# Nanobody mutations against an Actinomycetes PqqD family protein

Target, the PqqD family protein: MRVRRAPVLDEVVRGEEAVVLVQGQILRVSALAHSVRELTADWTDLGDLAVALAARHGEPEGDPVELLRAVVADLEAAGLVETESPSQP

Starting nanobody (both chains numbered sequentially): QVQLQESGGGLVQAGGSLRLSCAASGGTSRIIVMGWFRQAPGKEREFVAASNGWNGRTYYADSVRGRFTISRDNAKNTVYLEMNSLKPEDTAVYYCAAATALLVDIYDPDEYAFWGQGTQVTVSS

Here is the predicted structure of the unmutated complex.
Amino acid sequence: MRVRRAPVLDEVVRGEEAVVLVQGQILRVSALAHSVRELTADWTDLGDLAVALAARHGEPEGDPVELLRAVVADLEAAGLVETESPSQP
Amino acid sequence: QVQLQESGGGLVQAGGSLRLSCAASGGTSRIIVMGWFRQAPGKEREFVAASNGWNGRTYYADSVRGRFTISRDNAKNTVYLEMNSLKPEDTAVYYCAAATALLVDIYDPDEYAFWGQGTQVTVSS
């Protein structure tokens, strides 16, 4: 699985968080979500993303790839990132 | 779906202690923040304490700081609230709550996606 930040109309960074303008709505972006977007300007492998996030925020308890997959799914549903799954087995 | 199950509530005299537990199941990888809110009769639900599992930070309402301690066991997907020096004004239904990575304001109950059924804590004088 690869992840890329979704395009937004405008973005204002405030400290570790951000505010984005997308489809006429203002969305607040948490520090974790902002880090994911910063690290995924281009398509980024989920495993590489997990390593980069751990360098910024420390390692979570448990399987970091499994946890990040769930985070990415919630961010995608909110329109903050895009995902690309392998089309083949 | 994420489900939260509280335990440990009860009746205790002022000055006493209780330990609440909240176990999460189903889709627990989505949970970034776990915490506690409480609601006294006729009042709005208020923030008590929370633990962010990614940055390791803990947060407390001013009214409980120094008396309550939140802790988290990520391997068990369980959060605990140690309540010491209990006062009659701590009487309320205590709700476990959890939030995803979308949470921005840890104090805002509307940003928590998952809720338990609540456990009653009664502190008698």
């Amino acid at each position: 699985m690869r992840v890329r930040r979704a395009p937004v109309l405008d973005e204002v960074v405030r400290g570790e968080e951000a505010v984005v303008l997308v489809q006429g709505q203002i969305l607040r972006v948490s520090a974790l979500a902002h880090s994911v977007r910063e690290l995924t300007a281009d398509w980024t492998d989920l495993g590489d993303l997990a390593v980069a996030l751990a360098a910024r925020h420390g390692e979570p308890e448990g399987d970091p790839v499994e946890l990040l997959r769930a985070v990415v799914a919630d961010l995608e549903a909110a329109g903050l990132v895009e995902t690309e799954s392998p089309s083949q087995p | 779906q994420v489900q939260l199950q509280e335990s440990g509530g009860g009746l205790v005299q002022a000055g006493g202690s209780l330990r609440l537990s909240c176990a999460a199941s189903g889709g627990t990888s989505r949970i970034i923040v776990m915490g506690w809110f409480r609601q006294a009769p006729g009042k709005e639900r208020e923030f008590v304490a929370a633990s962010n599992g990614w940055n390791g930070r803990t947060y407390y309402a001013d009214s409980v700081r120094g008396r309550f301690t939140i802790s988290r066991d990520n391997a068990k997907n369980t959060v605990y609230l140690e309540m010491n020096s209990l006062k009659p004004e701590d009487t309320a239904v205590y709700y476990c709550a959890a939030a995803t990575a979308l949470l921005v304001d840890i104090y805002d109950p509307d940003e928590y996606a998952f809720w338990g059924q609540g456990t009653q804590v009664t502190v008698s004088s």

All structures and outcomes here are model predictions, not experimental results.

## W54Y

Does the W54Y variant show enhanced predicted affinity over the starting design? No, diminished. In CDR2, W54 rests against the target's L32, L53, P60 and L67. With tyrosine, the complex cannot be placed confidently. The smaller, more polar ring probably covers this hydrophobic patch less well.

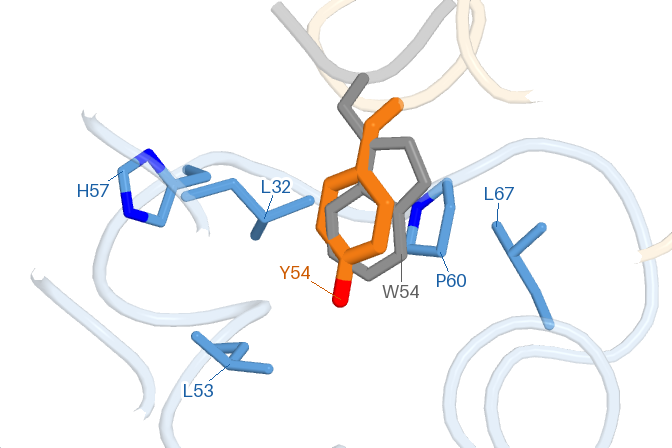
W54Y beside target L32, L53, H57, P60 and L67, with the old side chain gray, the new one orange and target residues blue. Throughout, dashed lines are the polar contacts of just the one model drawn; the description keeps to bonds found in a majority of the models.

## I32L and L103P

Is predicted binding diminished in the I32L/L103P variant? Yes, greatly. The binder's I32, in CDR1, touches target V71, while L103, in CDR3, only grazes target S30. No reliable binding mode emerges after the change. Proline may distort CDR3, or leucine may fit poorly, but their effects cannot be separated.

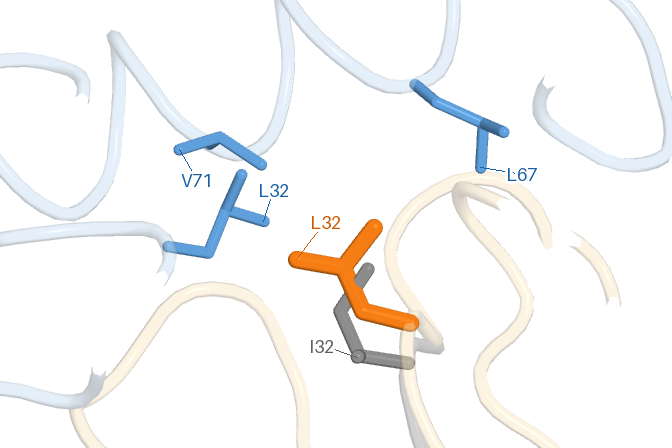
I32L with target L32, L67 and V71.

## V104T and E111D

Should the V104T/E111D variant be considered a predicted downgrade from the running best? Yes, a downgrade. In CDR3, V104 lies against target R28 and S30, and E111 hardly reaches R28. The variant's placement is uncertain. Threonine's hydroxyl may spoil a nonpolar contact, though this pairing does not isolate it.

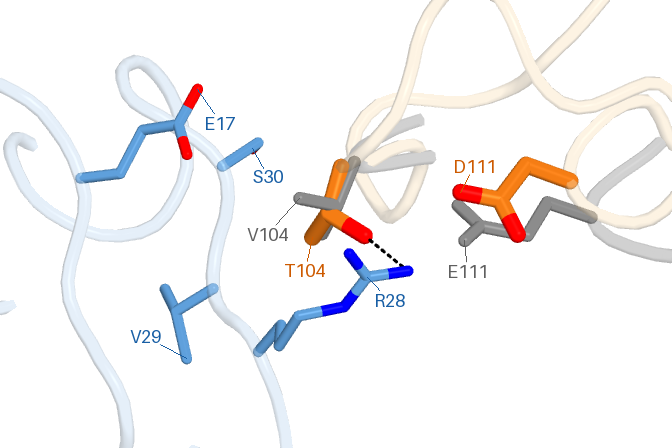
V104T and E111D with target E17, R28, V29 and S30.

## V104S

Does V104S alone enhance predicted affinity? No, it is sharply diminished, and the model finds no convincing complex. Serine is smaller and more polar than valine. Together with the threonine variant, this suggests that the surface at target R28 and S30 favors nonpolar bulk.

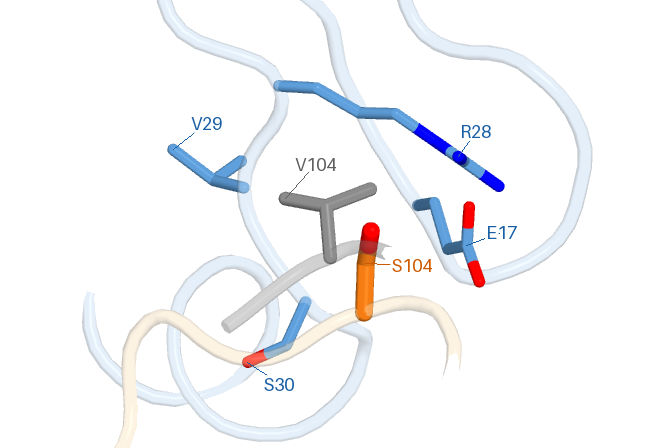
V104S with target E17, R28, V29 and S30.

## L103F

Is computed binding diminished in the L103F variant? Yes, greatly. Leucine only brushes target S30, yet an aromatic ring in its place leaves the binding mode unresolved. That faint contact does not explain the loss; leucine may matter for the shape of CDR3.

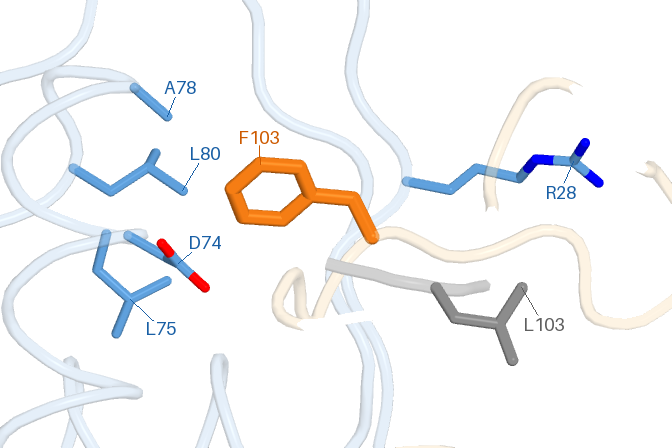
L103F with target R28, D74, L75, A78 and L80.

## A101L

Is the A101L variant a predicted downgrade? Yes, a large one. In CDR3, A101 hydrogen-bonds through its backbone to target S30 and sits against V71. With leucine, no dependable arrangement is found. Its side chain may be too long for the space next to that bond.

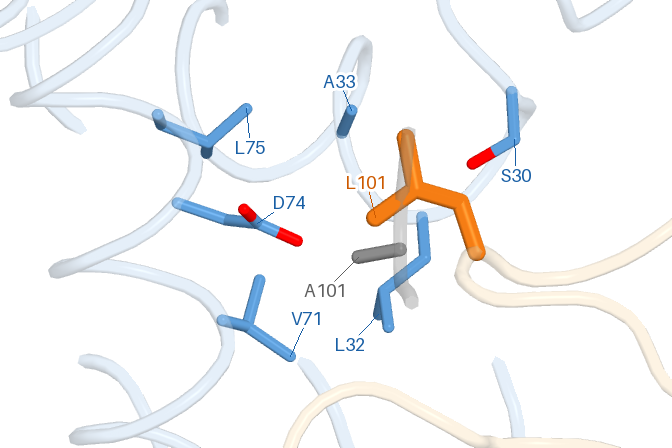
A101L with target S30, L32, A33, V71, D74 and L75.

## T100V

Does the T100V variant show enhanced modelled affinity? No, diminished. T100, in CDR3, lies against target D74, whereas the valine variant has no trustworthy placement. The two side chains are similar in shape, so threonine's hydroxyl probably makes it a better neighbor for the carboxylate.

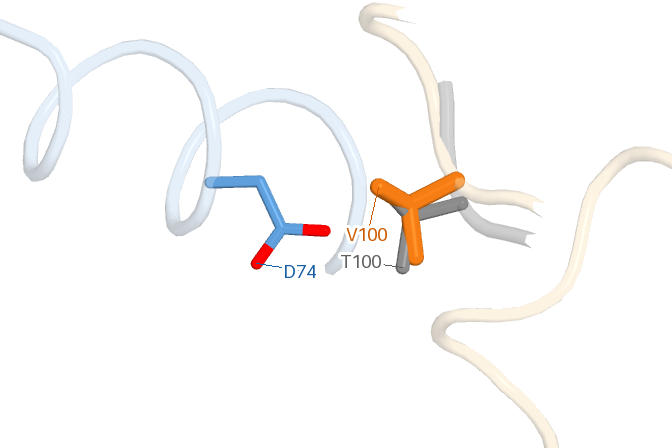
T100V beside target D74.

## R30N and L102F

Is predicted binding diminished in the R30N/L102F variant? Yes, diminished. The binder's R30, in CDR1, forms a salt bridge with target D74, and L102, in CDR3, touches target A78. The new complex is uncertain. Asparagine cannot supply the charge and phenylalanine adds bulk, so either could be responsible.

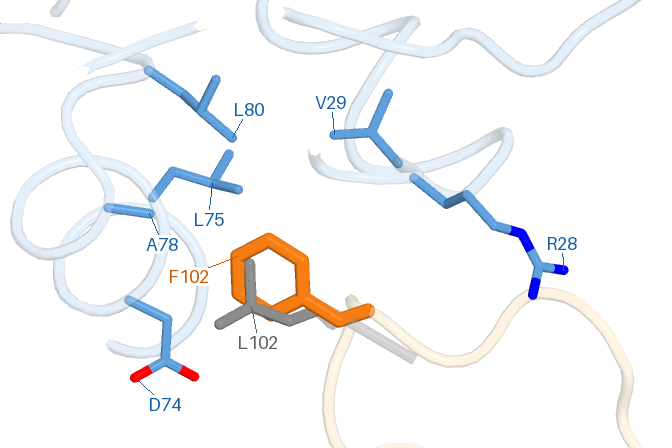
L102F with target R28, V29, D74, L75, A78 and L80.

## A99G

Should the A99G variant count as a predicted downgrade? No, an upgrade, and it replaces the starting design as the running best. Neither residue at this CDR3 position touches the target consistently, so contacts do not explain the gain. Glycine may let the loop settle more comfortably.

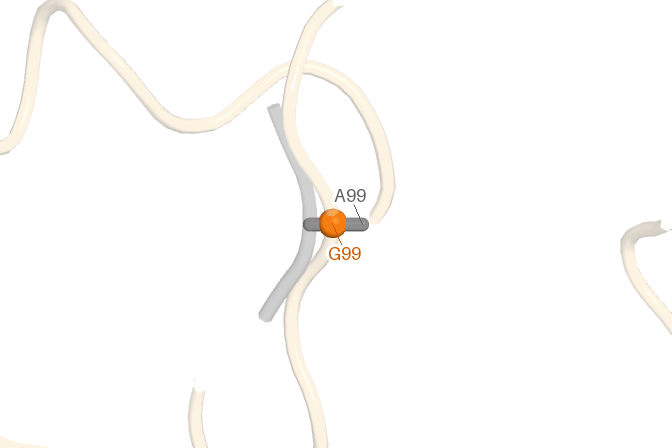
A99G, with no target residue close enough to draw.

## R30K

Does R30K enhance predicted affinity over the running best, which carries A99G? No, it is greatly diminished. Arginine pairs with target D74, but with lysine the nanobody is not reliably positioned. Both are positive, so arginine's reach or its broad guanidinium group appears to matter.

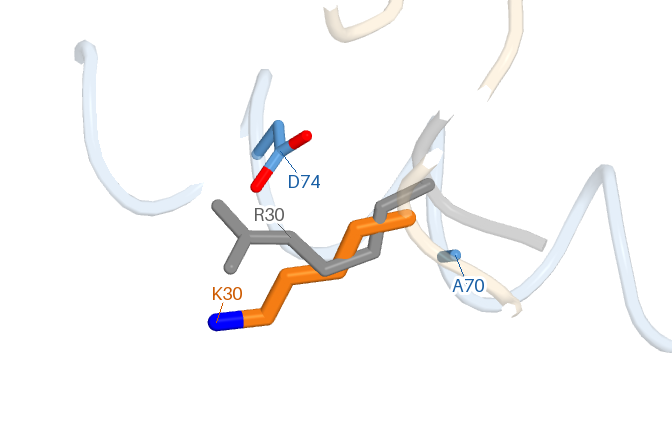
R30K with target A70 and D74.

## G53R

Is computed binding diminished in the G53R variant? No; it is enhanced, and G53R joins A99G in the running best. Glycine at this CDR2 position makes no lasting contact. Arginine hydrogen-bonds to the backbone of target E61 and leans on L67, which the binder's I32 now also touches. A long side chain with a polar tip seems to suit this spot, where a hydrophobic helix residue adjoins a loop.

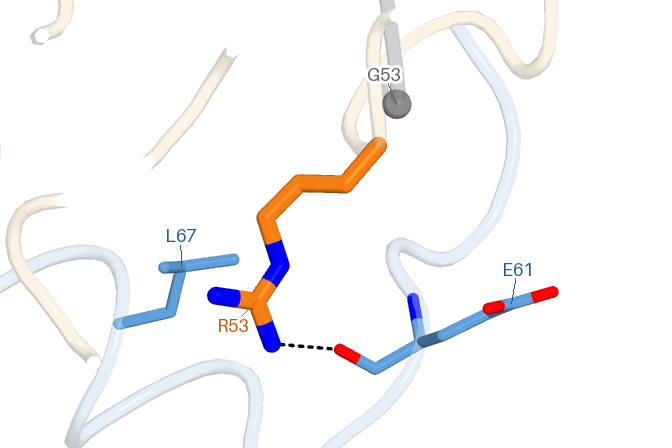
G53R with target E61 and L67.

## S29P and A101V

Is the S29P/A101V variant a predicted downgrade? No, an upgrade, and both mutations are carried forward. In CDR1, S29 only skims target E66, L67 and A70, while proline settles against E66 and L67. V101 keeps the backbone bond to target S30 and extends its packing from V71 to L32, A33 and L75. The binder's I32 loses its contact with L67.

Compact valine may fill a hydrophobic pocket that leucine overfills, and proline may steady CDR1. Neither is tested alone, so the credit belongs to the pair.

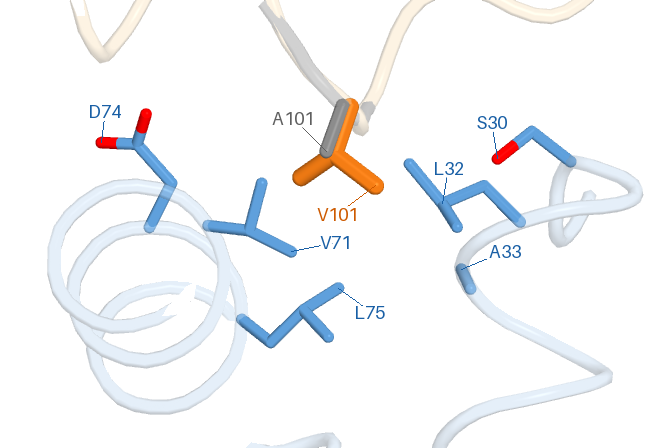
A101V with target S30, L32, A33, V71, D74 and L75.

## V101I and L103F

Does the V101I/L103F variant show enhanced predicted affinity? No, greatly diminished. Isoleucine keeps valine's contacts. F103 goes beyond leucine's faint touch to meet target E17, R28, V29 and S30, with a backbone-to-backbone hydrogen bond to R28. The binder's W54 also gains a hydrogen bond to the backbone of target G58.

However, binder T100 loses target D74, and binder V104 loses a contact the running best makes with target V29. The ring may displace CDR3, consistent with L103F's poor showing alone, although isoleucine could contribute. Added contacts need not improve a design.

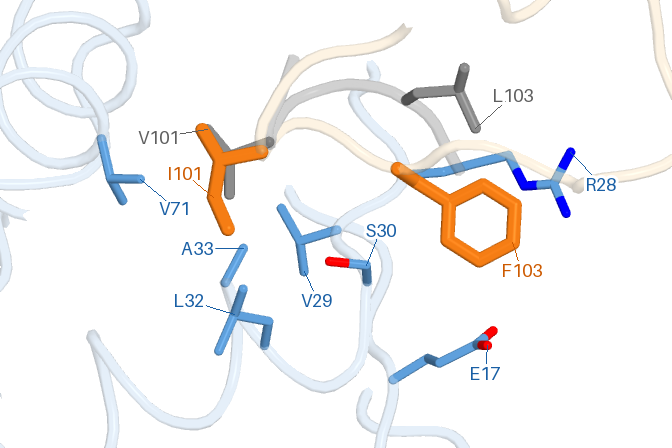
V101I and L103F with target E17, R28, V29, S30, L32, A33 and V71.

## T100E

Is modelled binding diminished in the T100E variant? Yes, greatly. Where threonine rests on target D74, glutamate brings negative charge close to negative charge, and repulsion is the likely cost. The neighboring binder L102 also shifts from target A78 to L75.

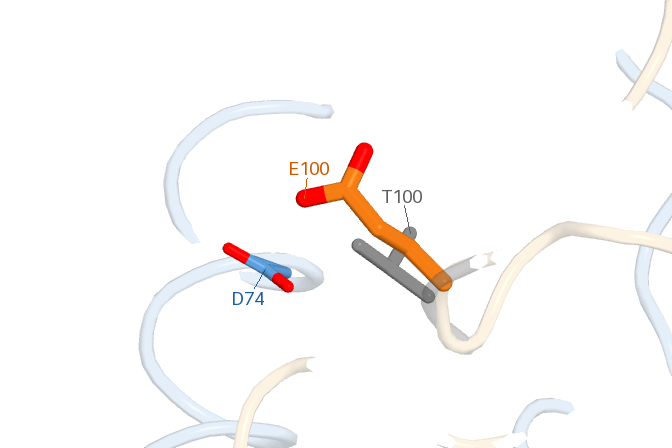
T100E beside target D74.

## R30Y

Should the R30Y variant be considered a predicted downgrade? Yes, a severe one. Tyrosine cannot reproduce arginine's salt bridge with target D74, and the model settles on no convincing complex. A neutral ring, even with a hydroxyl, appears a poor substitute.

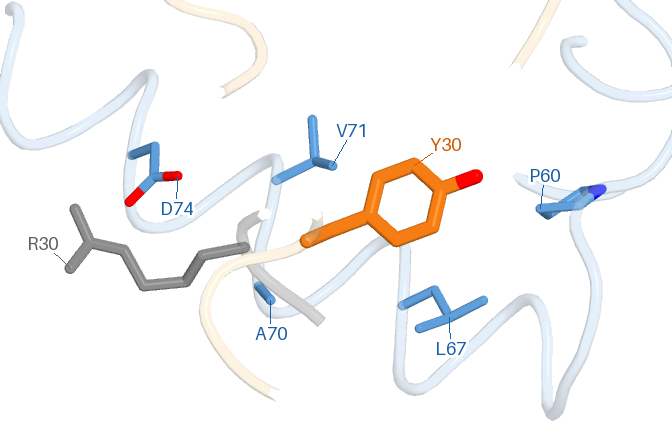
R30Y with target P60, L67, A70, V71 and D74.

## E111D

Does E111D alone enhance computed affinity? No, it is comparable, and the running best keeps E111. Glutamate scarcely meets target R28, while aspartate forms a salt bridge with it. That bridge may gain little over contact with water. The result also points toward V104T as the cause of the earlier paired loss, though the background has since changed.

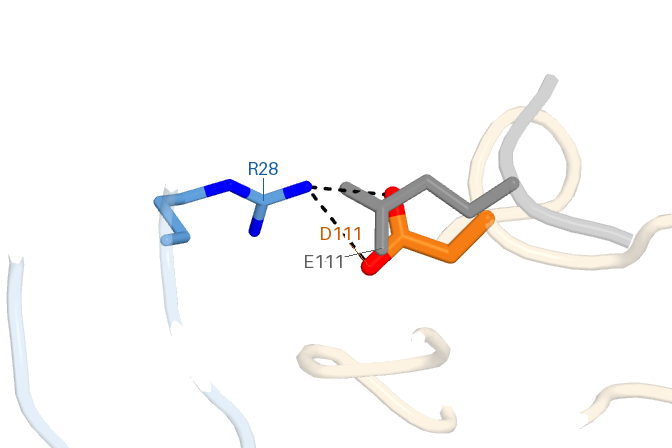
E111D beside target R28.

## R30W

Is predicted binding diminished in the R30W variant? Yes, greatly. Tryptophan removes the charge that pairs with target D74, and the nanobody's position becomes uncertain. As with tyrosine, aromatic surface does not seem to compensate.

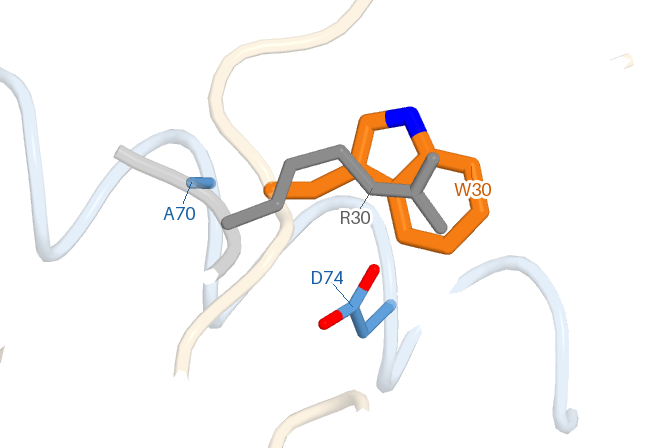
R30W with target A70 and D74.

## R30K in the S29P/G53R/A99G/A101V background

Is R30K a predicted downgrade in this background? Yes, a large one. Here lysine does form a salt bridge with target D74, as arginine does, so the bridge alone cannot explain the difference. Arginine's flat, branched tip may offer better hydrogen-bond geometry.

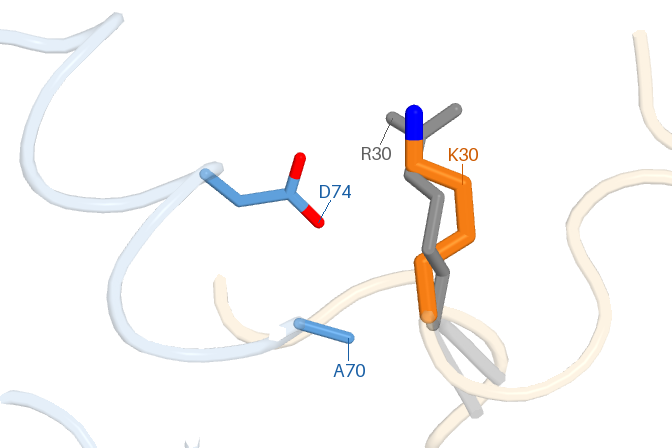
R30K with target A70 and D74.

## The overall best design

The best design carries S29P, G53R, A99G and A101V. It is predicted to bind far better than the starting nanobody, with a confidently modelled interface.

Its sequence: QVQLQESGGGLVQAGGSLRLSCAASGGTPRIIVMGWFRQAPGKEREFVAASNRWNGRTYYADSVRGRFTISRDNAKNTVYLEMNSLKPEDTAVYYCAAGTVLLVDIYDPDEYAFWGQGTQVTVSS

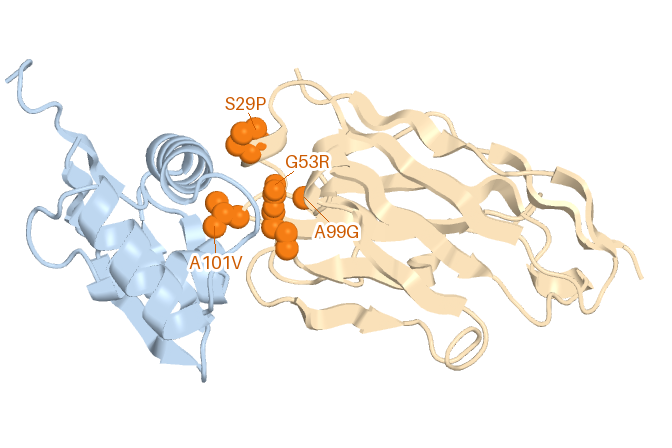
The whole final complex, with the target pale blue, the binder pale orange and the side chains that differ from the start as orange spheres.

## What does this target want from a binder?

The predictions favor hydrophobic packing on the target's helices, beside a specific charge pair. Binder position 30 needs arginine facing target D74, with small, polar, uncharged T100 alongside. Binder W54 covers target L32, L53, H57, P60 and L67. Compact V101 fits among target L32, A33, V71 and L75 while its backbone bonds to S30. Nonpolar binder L102 meets target A78, and V104 covers target R28, V29 and S30.

Around this core, the predictions favor binder R53 against target L67 and glycine at binder position 99. Binder P29, adopted together with V101, rests on target E66 and L67, and framework N74 hydrogen-bonds to target E61.

On the binder, the predictions argue against lysine or aromatics at 30, tyrosine at 54, glutamate or valine at 100, leucine at 101, phenylalanine at 103 and small polar residues at 104.